Interviewer: The target is a large polyvalent protein-associated domain-containing protein from an Oscillospiraceae bacterium, possibly just one domain of it.

Target sequence: MTFPKILDGARVLYYTQQDYYGTVRYTTGEIAEYIRYLVICKYEKDAQYYLFGCNAEYEVVSDFPSVSVEQCMLIAENSYERDVSWIAMN

Starting nanobody, numbered sequentially like the target: QVQLVESGGGLVQAGGSLRLSCAASGRNLSTLAIGWFRQAPGKEREFVAAIRLSSGRTYYADSVKGRFTISRDNAKNTVYLQMNSLKPEDTAVYYCAAATFFSRHQEEGLYYYWGQGTQVTVSS

Predicted structure:
């Protein structure tokens, strides 16, 4: 199965293998979502890049805008305290 | 840490308009979704509209589609809710709220930061 080319209307530039990168929690502390992919995307008419976290169903559950792909990658490495291996979308 | 302050509530005749403002302050504001929720007396708080500050994408409850418009001014860190064609059923305390999680934007349990609310009263 190939990774989606479009997420939330944005073109996918880079994605990761499925892993447990983090969680989204309710205010009660219960886990609402697992972040299973990290994705770097770009909207057609937006100058920014977006670091998305996705669940296993490819739903975007977090975003972080950035000025470049390289900055998205740096943010991902610093935020998840693990090696993040990027796969370029072709 | 994020703080939210609502303004713009008041009394208006049915069919009229109001614009609510939600001023945000704090760190990492560009990663937030800002939502509006409302609570009428004796009812549960319900979702009204949300906007993602990074992209400007918007989401609306069915009951307000076509009447309410959510927008942002990132230079002022302010989100607006333009409410047109107001009905008595729109009478409620309106809250703005912020979340770092944008999917399932209708679920109030994912919003970590809340304003104190502003009263909107629509008279018949």
């Amino acid at each position: 199965m190939t990774f989606p080319k479009i997420l939330d209307g944005a073109r996918v530039l880079y994605y990761t293998q499925q892993d447990y990168y983090g969680t989204v929690r309710y205010t009660t502390g219960e886990i609402a979502e697992y972040i299973r992919y990290l994705v770097i995307c770009k909207y057609e008419k937006d100058a920014q890049y977006y670091l998305f976290g996705c669940n296993a169903e490819y739903e975007v559950v977090s975003d972080f805008p950035s000025v470049s792909v390289e900055q998205c990658m740096l943010i991902a490495e610093n935020s998840y305290e693990r090696d993040v291996s990027w796969i370029a979308m072709n | 840490q994020v703080q939210l302050v609502e303004s713009g509530g008041g009394l208006v005749q049915a069919g009229g308009s109001l614009r609510l403002s939600c001023a945000a302050s704090g760190r990492n504001l560009s990663t937030l979704a800002i939502g509006w929720f409302r609570q009428a007396p004796g009812k549960e708080r319900e979702f009204v509209a949300a906007i993602r500050l990074s992209s400007g994408r918007t989401y609306y409850a069915d009951s307000v589609k076509g009447r309410f418009t959510i927008s942002r001014d990132n230079a002022k860190n302010t989100v607006y809710l333009q409410m047109n064609s107001l009905k008595p059923e729109d009478t409620a305390v309106y809250y703005c709220a912020a979340a770092t999680f944008f999917s399932r934007h209708q679920e109030e349990g994912l919003y970590y930061y809340w304003g104190q609310g502003t009263q909107v009263t629509v008279s018949s």

Designer: Every structure and binding effect here is a computed prediction, not a measurement.

Interviewer: What happens with R52E and R57Y, in the nanobody's CDR2?

Designer: Predicted binding is much weaker than for the parent, our starting design. Both arginines form salt bridges with target D8, and R52 also pairs with target D63. The mutant has no reliable pose, plausibly because it removes both positive charges and brings an acid to an acidic patch.

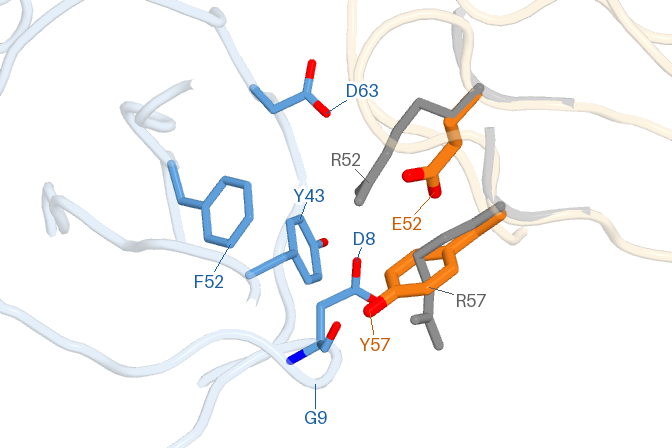
R52E and R57Y on the parent's pose near target D8, Y43 and D63, with old side chains gray, new ones orange and target residues blue. Here and below, any dashes link polar atoms that lie close in one sampled model; some don't hold up in repeat predictions, and the text doesn't count them.

Interviewer: How about F101L, S103L and Y111L in CDR3?

Designer: The predicted effect is strongly negative. In the parent, F101 lies against target V24, E33 and V61, S103 touches V61, and Y111 grazes T27. Leucines might seem suited to those valines, but the model cannot place this mutant, and no single change can be blamed.

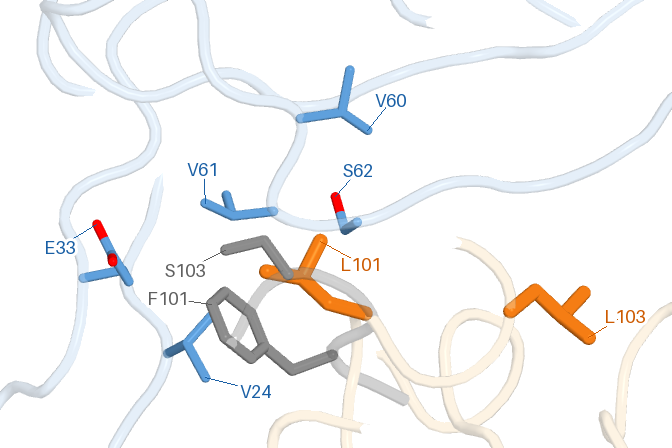
F101L and S103L near target V24, E33 and V61.

Interviewer: And S54T with L110E?

Designer: This pair is predicted to be very harmful, leaving no dependable pose. S54 hydrogen-bonds to target Y50 and D63, while L110 rests on target Y26. Threonine's extra methyl may crowd the first site, and glutamate is probably a poor partner for the ring at the second.

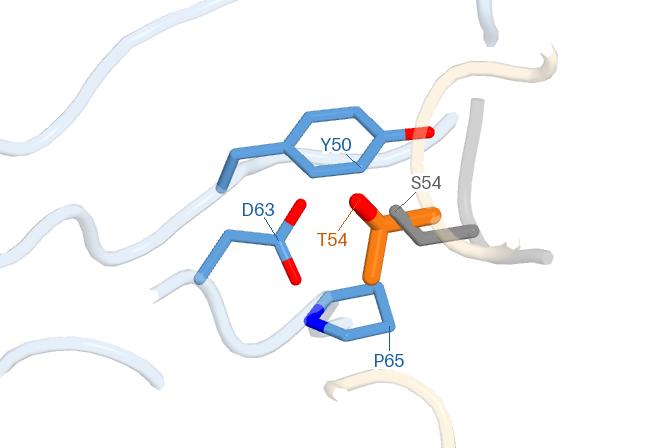
S54T on the parent's pose near target Y50, D63 and P65.

Interviewer: What do G109Y, Y111H and Y112D do?

Designer: The modelled interface deteriorates sharply. The parent grips a target loop here: G109 bonds backbone to backbone with T27, and Y112 bonds to the backbone of R25 and Y26. The mutant's placement is uncertain, perhaps because aspartate is too short or replacing glycine strains CDR3.

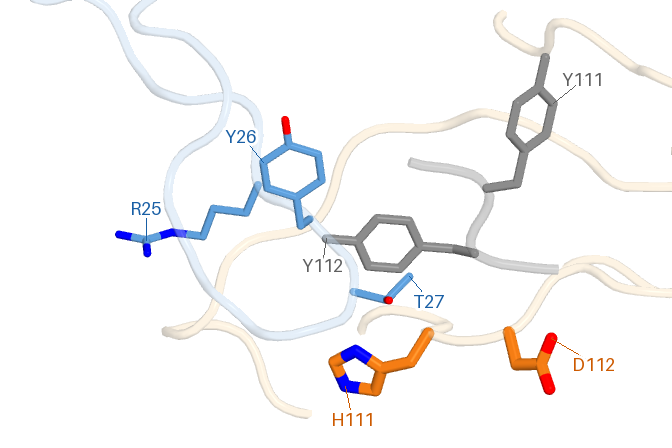
Y112D and Y111H on the parent's pose near target R25, Y26 and T27.

Interviewer: Take S30G in CDR1 with H105G in CDR3.

Designer: That mutant is less likely to bind, by the model, and has no clear pose. S30 only brushes target P65 and H105 has no consistent partner, so contacts don't explain it. Two glycines might loosen the loops.

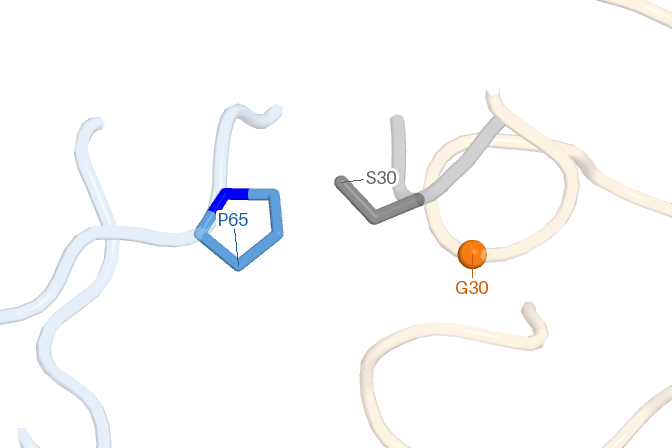
S30G near target P65.

Interviewer: What about T100K, S103D and L110F?

Designer: Predicted binding is far weaker. In the parent, T100 skims target V61 and S62, S103 touches V61, and L110 meets Y26. Extra bulk or new charges could be responsible, but without a trustworthy pose I can't separate them.

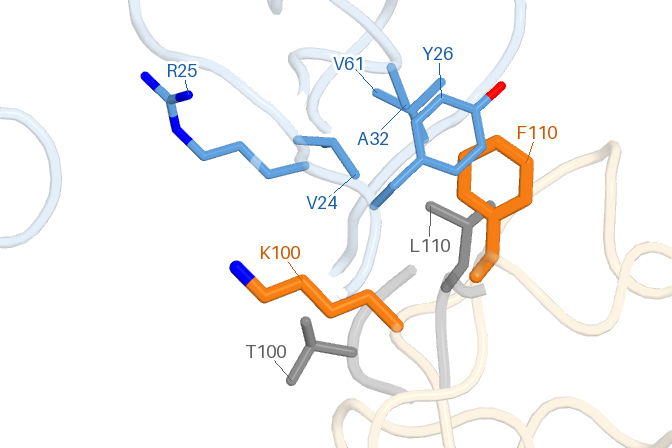
L110F and T100K near target V24, Y26 and V61.

Interviewer: And T31N, T100F and F101Y?

Designer: They are predicted to be harmless, with no real gain, so the parent stays. N31 touches target F64 more lightly than threonine does, F100 remains peripheral, and Y101 trades target E33 for S62. Binder F102 gains a backbone bond to target V61 and S103 bonds to E33, while R52 loses its bond to Y43. These shifts may cancel out.

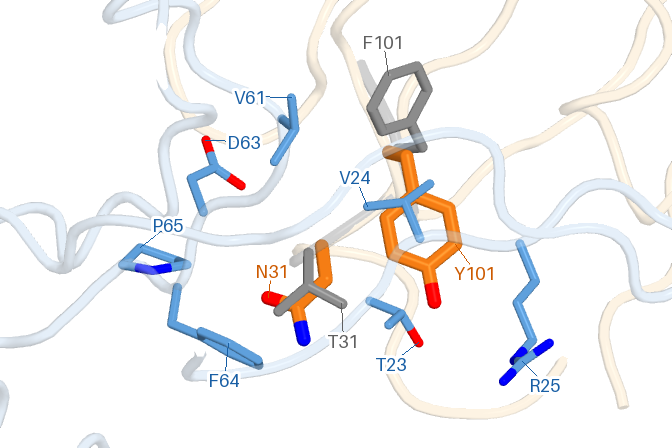
F101Y and T31N near target V24, V61 and F64.

Interviewer: How does R104E with L110P fare?

Designer: By the model, it is much less likely to bind, and no convincing pose emerges. R104 forms a salt bridge with target E33 and hydrogen-bonds to Y26 and the A32 backbone. Reversing its charge probably repels E33, while proline may distort the loop beside Y26.

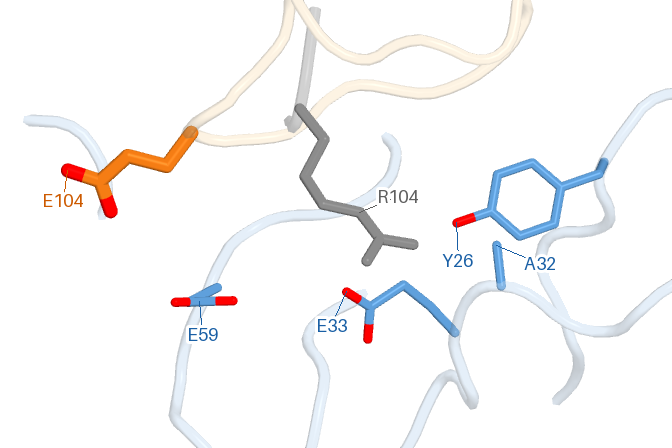
R104E on the parent's pose near target Y26, A32 and E33.

Interviewer: What of S54L, T100N and L110V?

Designer: The predicted effect is negative, and the pose is unresolved. Leucine lacks the hydroxyl that S54 offers target D63, and valine may reach target Y26 less well than L110. T100 has little contact to lose.

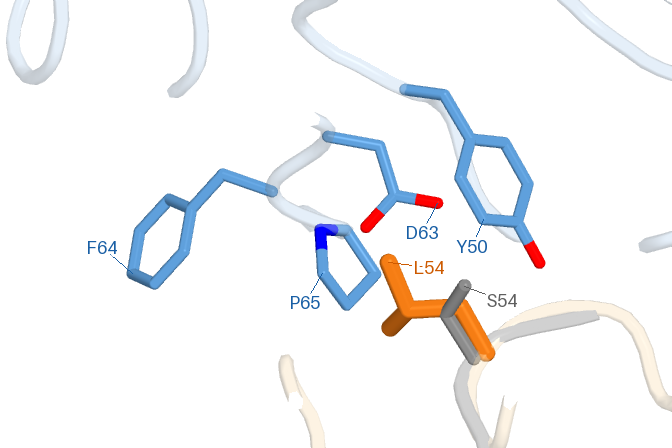
S54L on the parent's pose near target Y50, D63 and P65.

Interviewer: Suppose we take S103F and Y112H.

Designer: Predicted binding is about the same, so neither is kept. F103 adds target E33 to the V61 contact. H112 keeps the bond to target R25 and the contact with T27, but lets go of Y26. Binder F102 gains a backbone bond to V61, while R104 loses its A32 bond and E33 packing. Both changed positions seem to have some latitude.

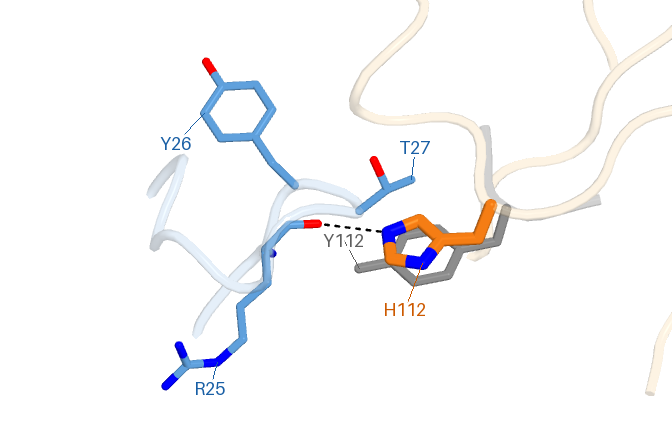
Y112H near target R25, Y26 and T27.

Interviewer: And S54E, R57I and Y112E?

Designer: The modelled interface deteriorates badly, with no settled pose. Isoleucine cannot replace R57's salt bridge to target D8, and glutamate at 54 would sit beside target D63, probably repelling it. The Y112 ring that covers target Y26 and T27 is gone too.

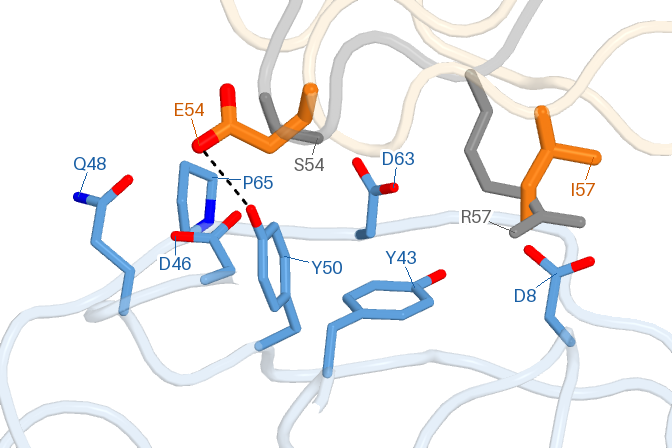
S54E and R57I near target D8, Y43, Y50 and D63.

Interviewer: What follows from R52E, S54D and Y112F?

Designer: Together they are predicted to be very harmful. Two residues that bond to target D63 become acids, which suggests repulsion. F112 also lacks the hydroxyl that tyrosine can offer the target backbone, though with the pose uncertain its share is unknown.

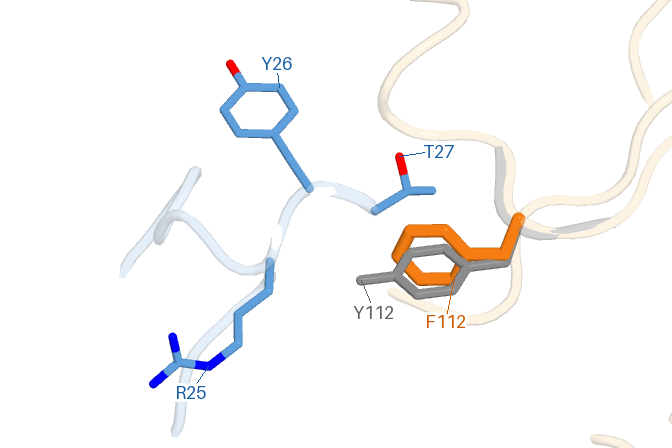
Y112F on the parent's pose near target R25, Y26 and T27.

Interviewer: How about S55I, F101Y and Q106R?

Designer: Predicted binding is much stronger, and this becomes the parent. Serine 55 touches target Y43, whereas isoleucine reaches both Y43 and Y50, plausibly a better match for those rings. Y101 again trades E33 for S62, and binder F102 settles against target V61 and S62 with a backbone bond to V61. Binder S54 loses its Y50 bond and P65 contact, and R57 its packing on D8. R106 has no consistent partner. F101Y also appears in a neutral mutant, so I55 is a tempting explanation, but nothing isolates it.

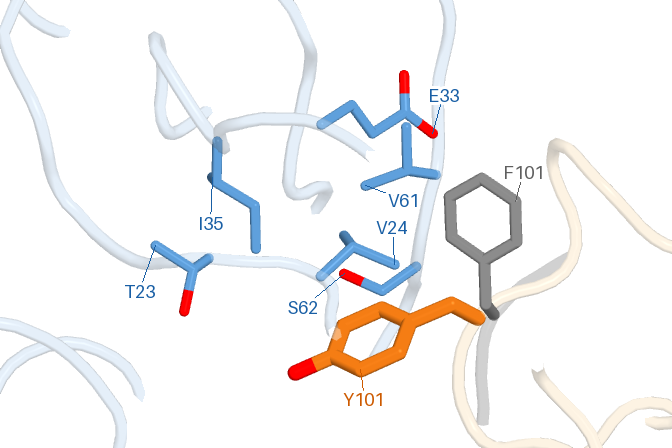
F101Y near target V24, E33, V61 and S62.

Interviewer: From that parent, what do Y101A and S103D do?

Designer: The modelled interface improves, and both changes carry forward. Alanine keeps only target V24, giving up V61 and S62. D103 still touches V61, but replaces serine's bond to target E33 with a negative charge near E33 and E59. Binder S54 regains target P65 and Y112 adds packing on R25, while E107 and L110 each shed a contact. These contacts don't readily explain the gain. S103D also appears in a much poorer mutant, so context may matter.

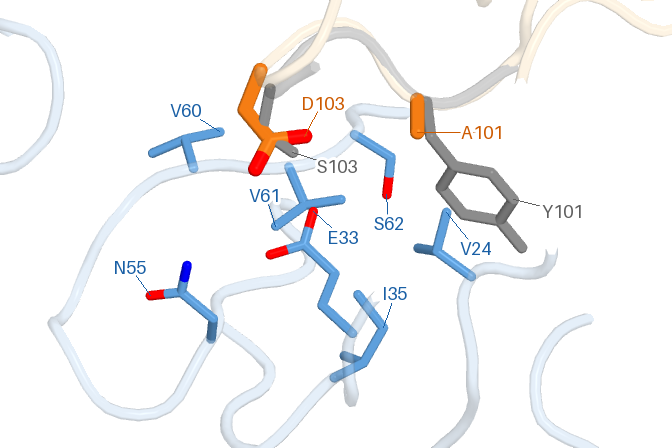
S103D and Y101A near target V24, E33 and V61.

Interviewer: And R52K with L110I?

Designer: The predicted effect is negative. Lysine keeps the salt bridge to target D63 but loses arginine's links to D8 and Y43. I110 still meets target Y26, while A101 slips off V24. Arginine's broad charged tip probably spans the two aspartates better, though the change isn't isolated.

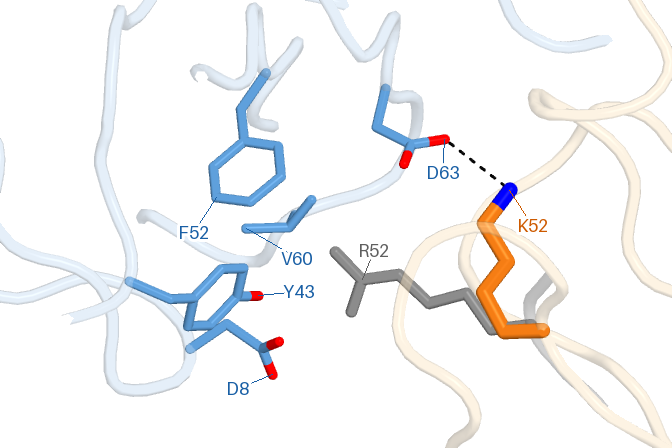
R52K near target D8, Y43 and D63.

Interviewer: What about A101V and F102L?

Designer: Predicted binding is much weaker. V101 touches target V24 just as alanine does. L102 keeps the backbone bond to target V61 and contacts with V61 through D63, but loses phenylalanine's reach to V60. The ring may cover this stretch better, although that is a small loss for so large a drop.

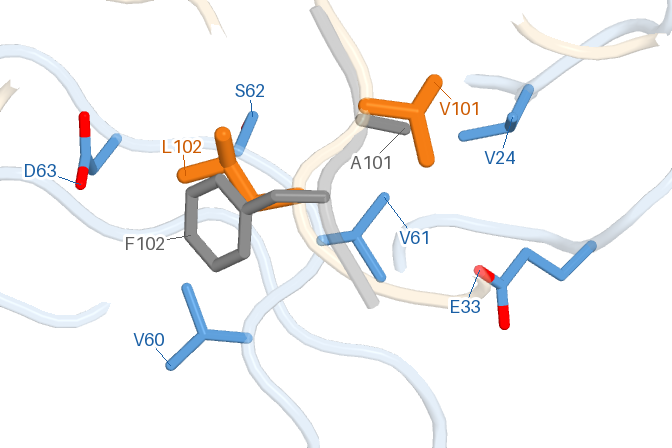
F102L and A101V near target V24, V60, V61, S62 and D63.

Interviewer: And F102I, R104N and L110W?

Designer: The model makes this mutant far less likely to bind and cannot place it reliably. It removes the ring lying along target V60 to D63 and the charge paired with target E33, and puts a much bulkier residue beside Y26. Any of these could contribute.

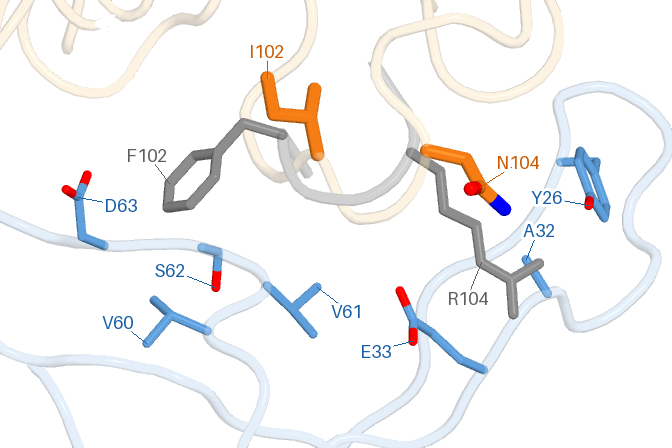
F102I and R104N on the parent's pose near target Y26, E33, V60 and D63.

Interviewer: Which design comes out best overall?

Designer: The one carrying S55I, F101A, S103D and Q106R. Its modelled interface is confident, and its predicted binding is much stronger than at the start.

Its sequence: QVQLVESGGGLVQAGGSLRLSCAASGRNLSTLAIGWFRQAPGKEREFVAAIRLSIGRTYYADSVKGRFTISRDNAKNTVYLQMNSLKPEDTAVYYCAAATAFDRHREEGLYYYWGQGTQVTVSS

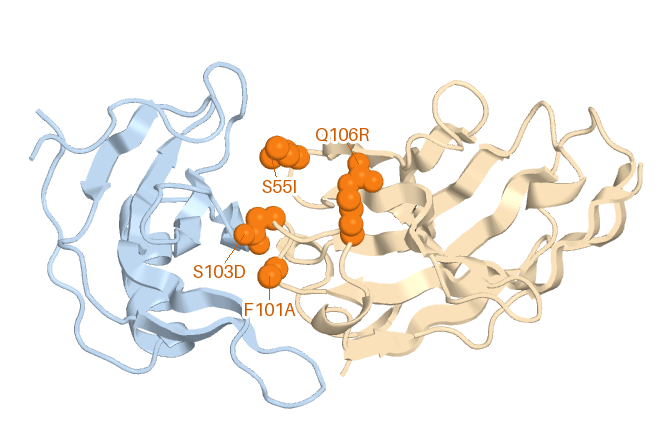
The final complex, with the target pale blue, the nanobody pale orange and side chains that differ from the start as orange spheres.

Interviewer: What does this target want from a binder?

Designer: The predictions favor arginines facing its acids: binder R52 and R57 at target D8 and D63, and R104 at E33. They favor a small hydrogen-bonding serine at 54, hydrophobic I55 against target Y43 and Y50, and aromatic F102 along target V60 to D63. Binder G109, L110 and Y112 hold the target loop around Y26 and T27.

Positions 101 and 103 are more flexible: in the right company, 101 needs no ring and 103 accepts an acid. Since the changes all come in groups, individual preferences remain inferences. Still, the predictions argue against acids at 52, 54, 104 or 112, and against replacing S54, F102 or L110, even with similar side chains.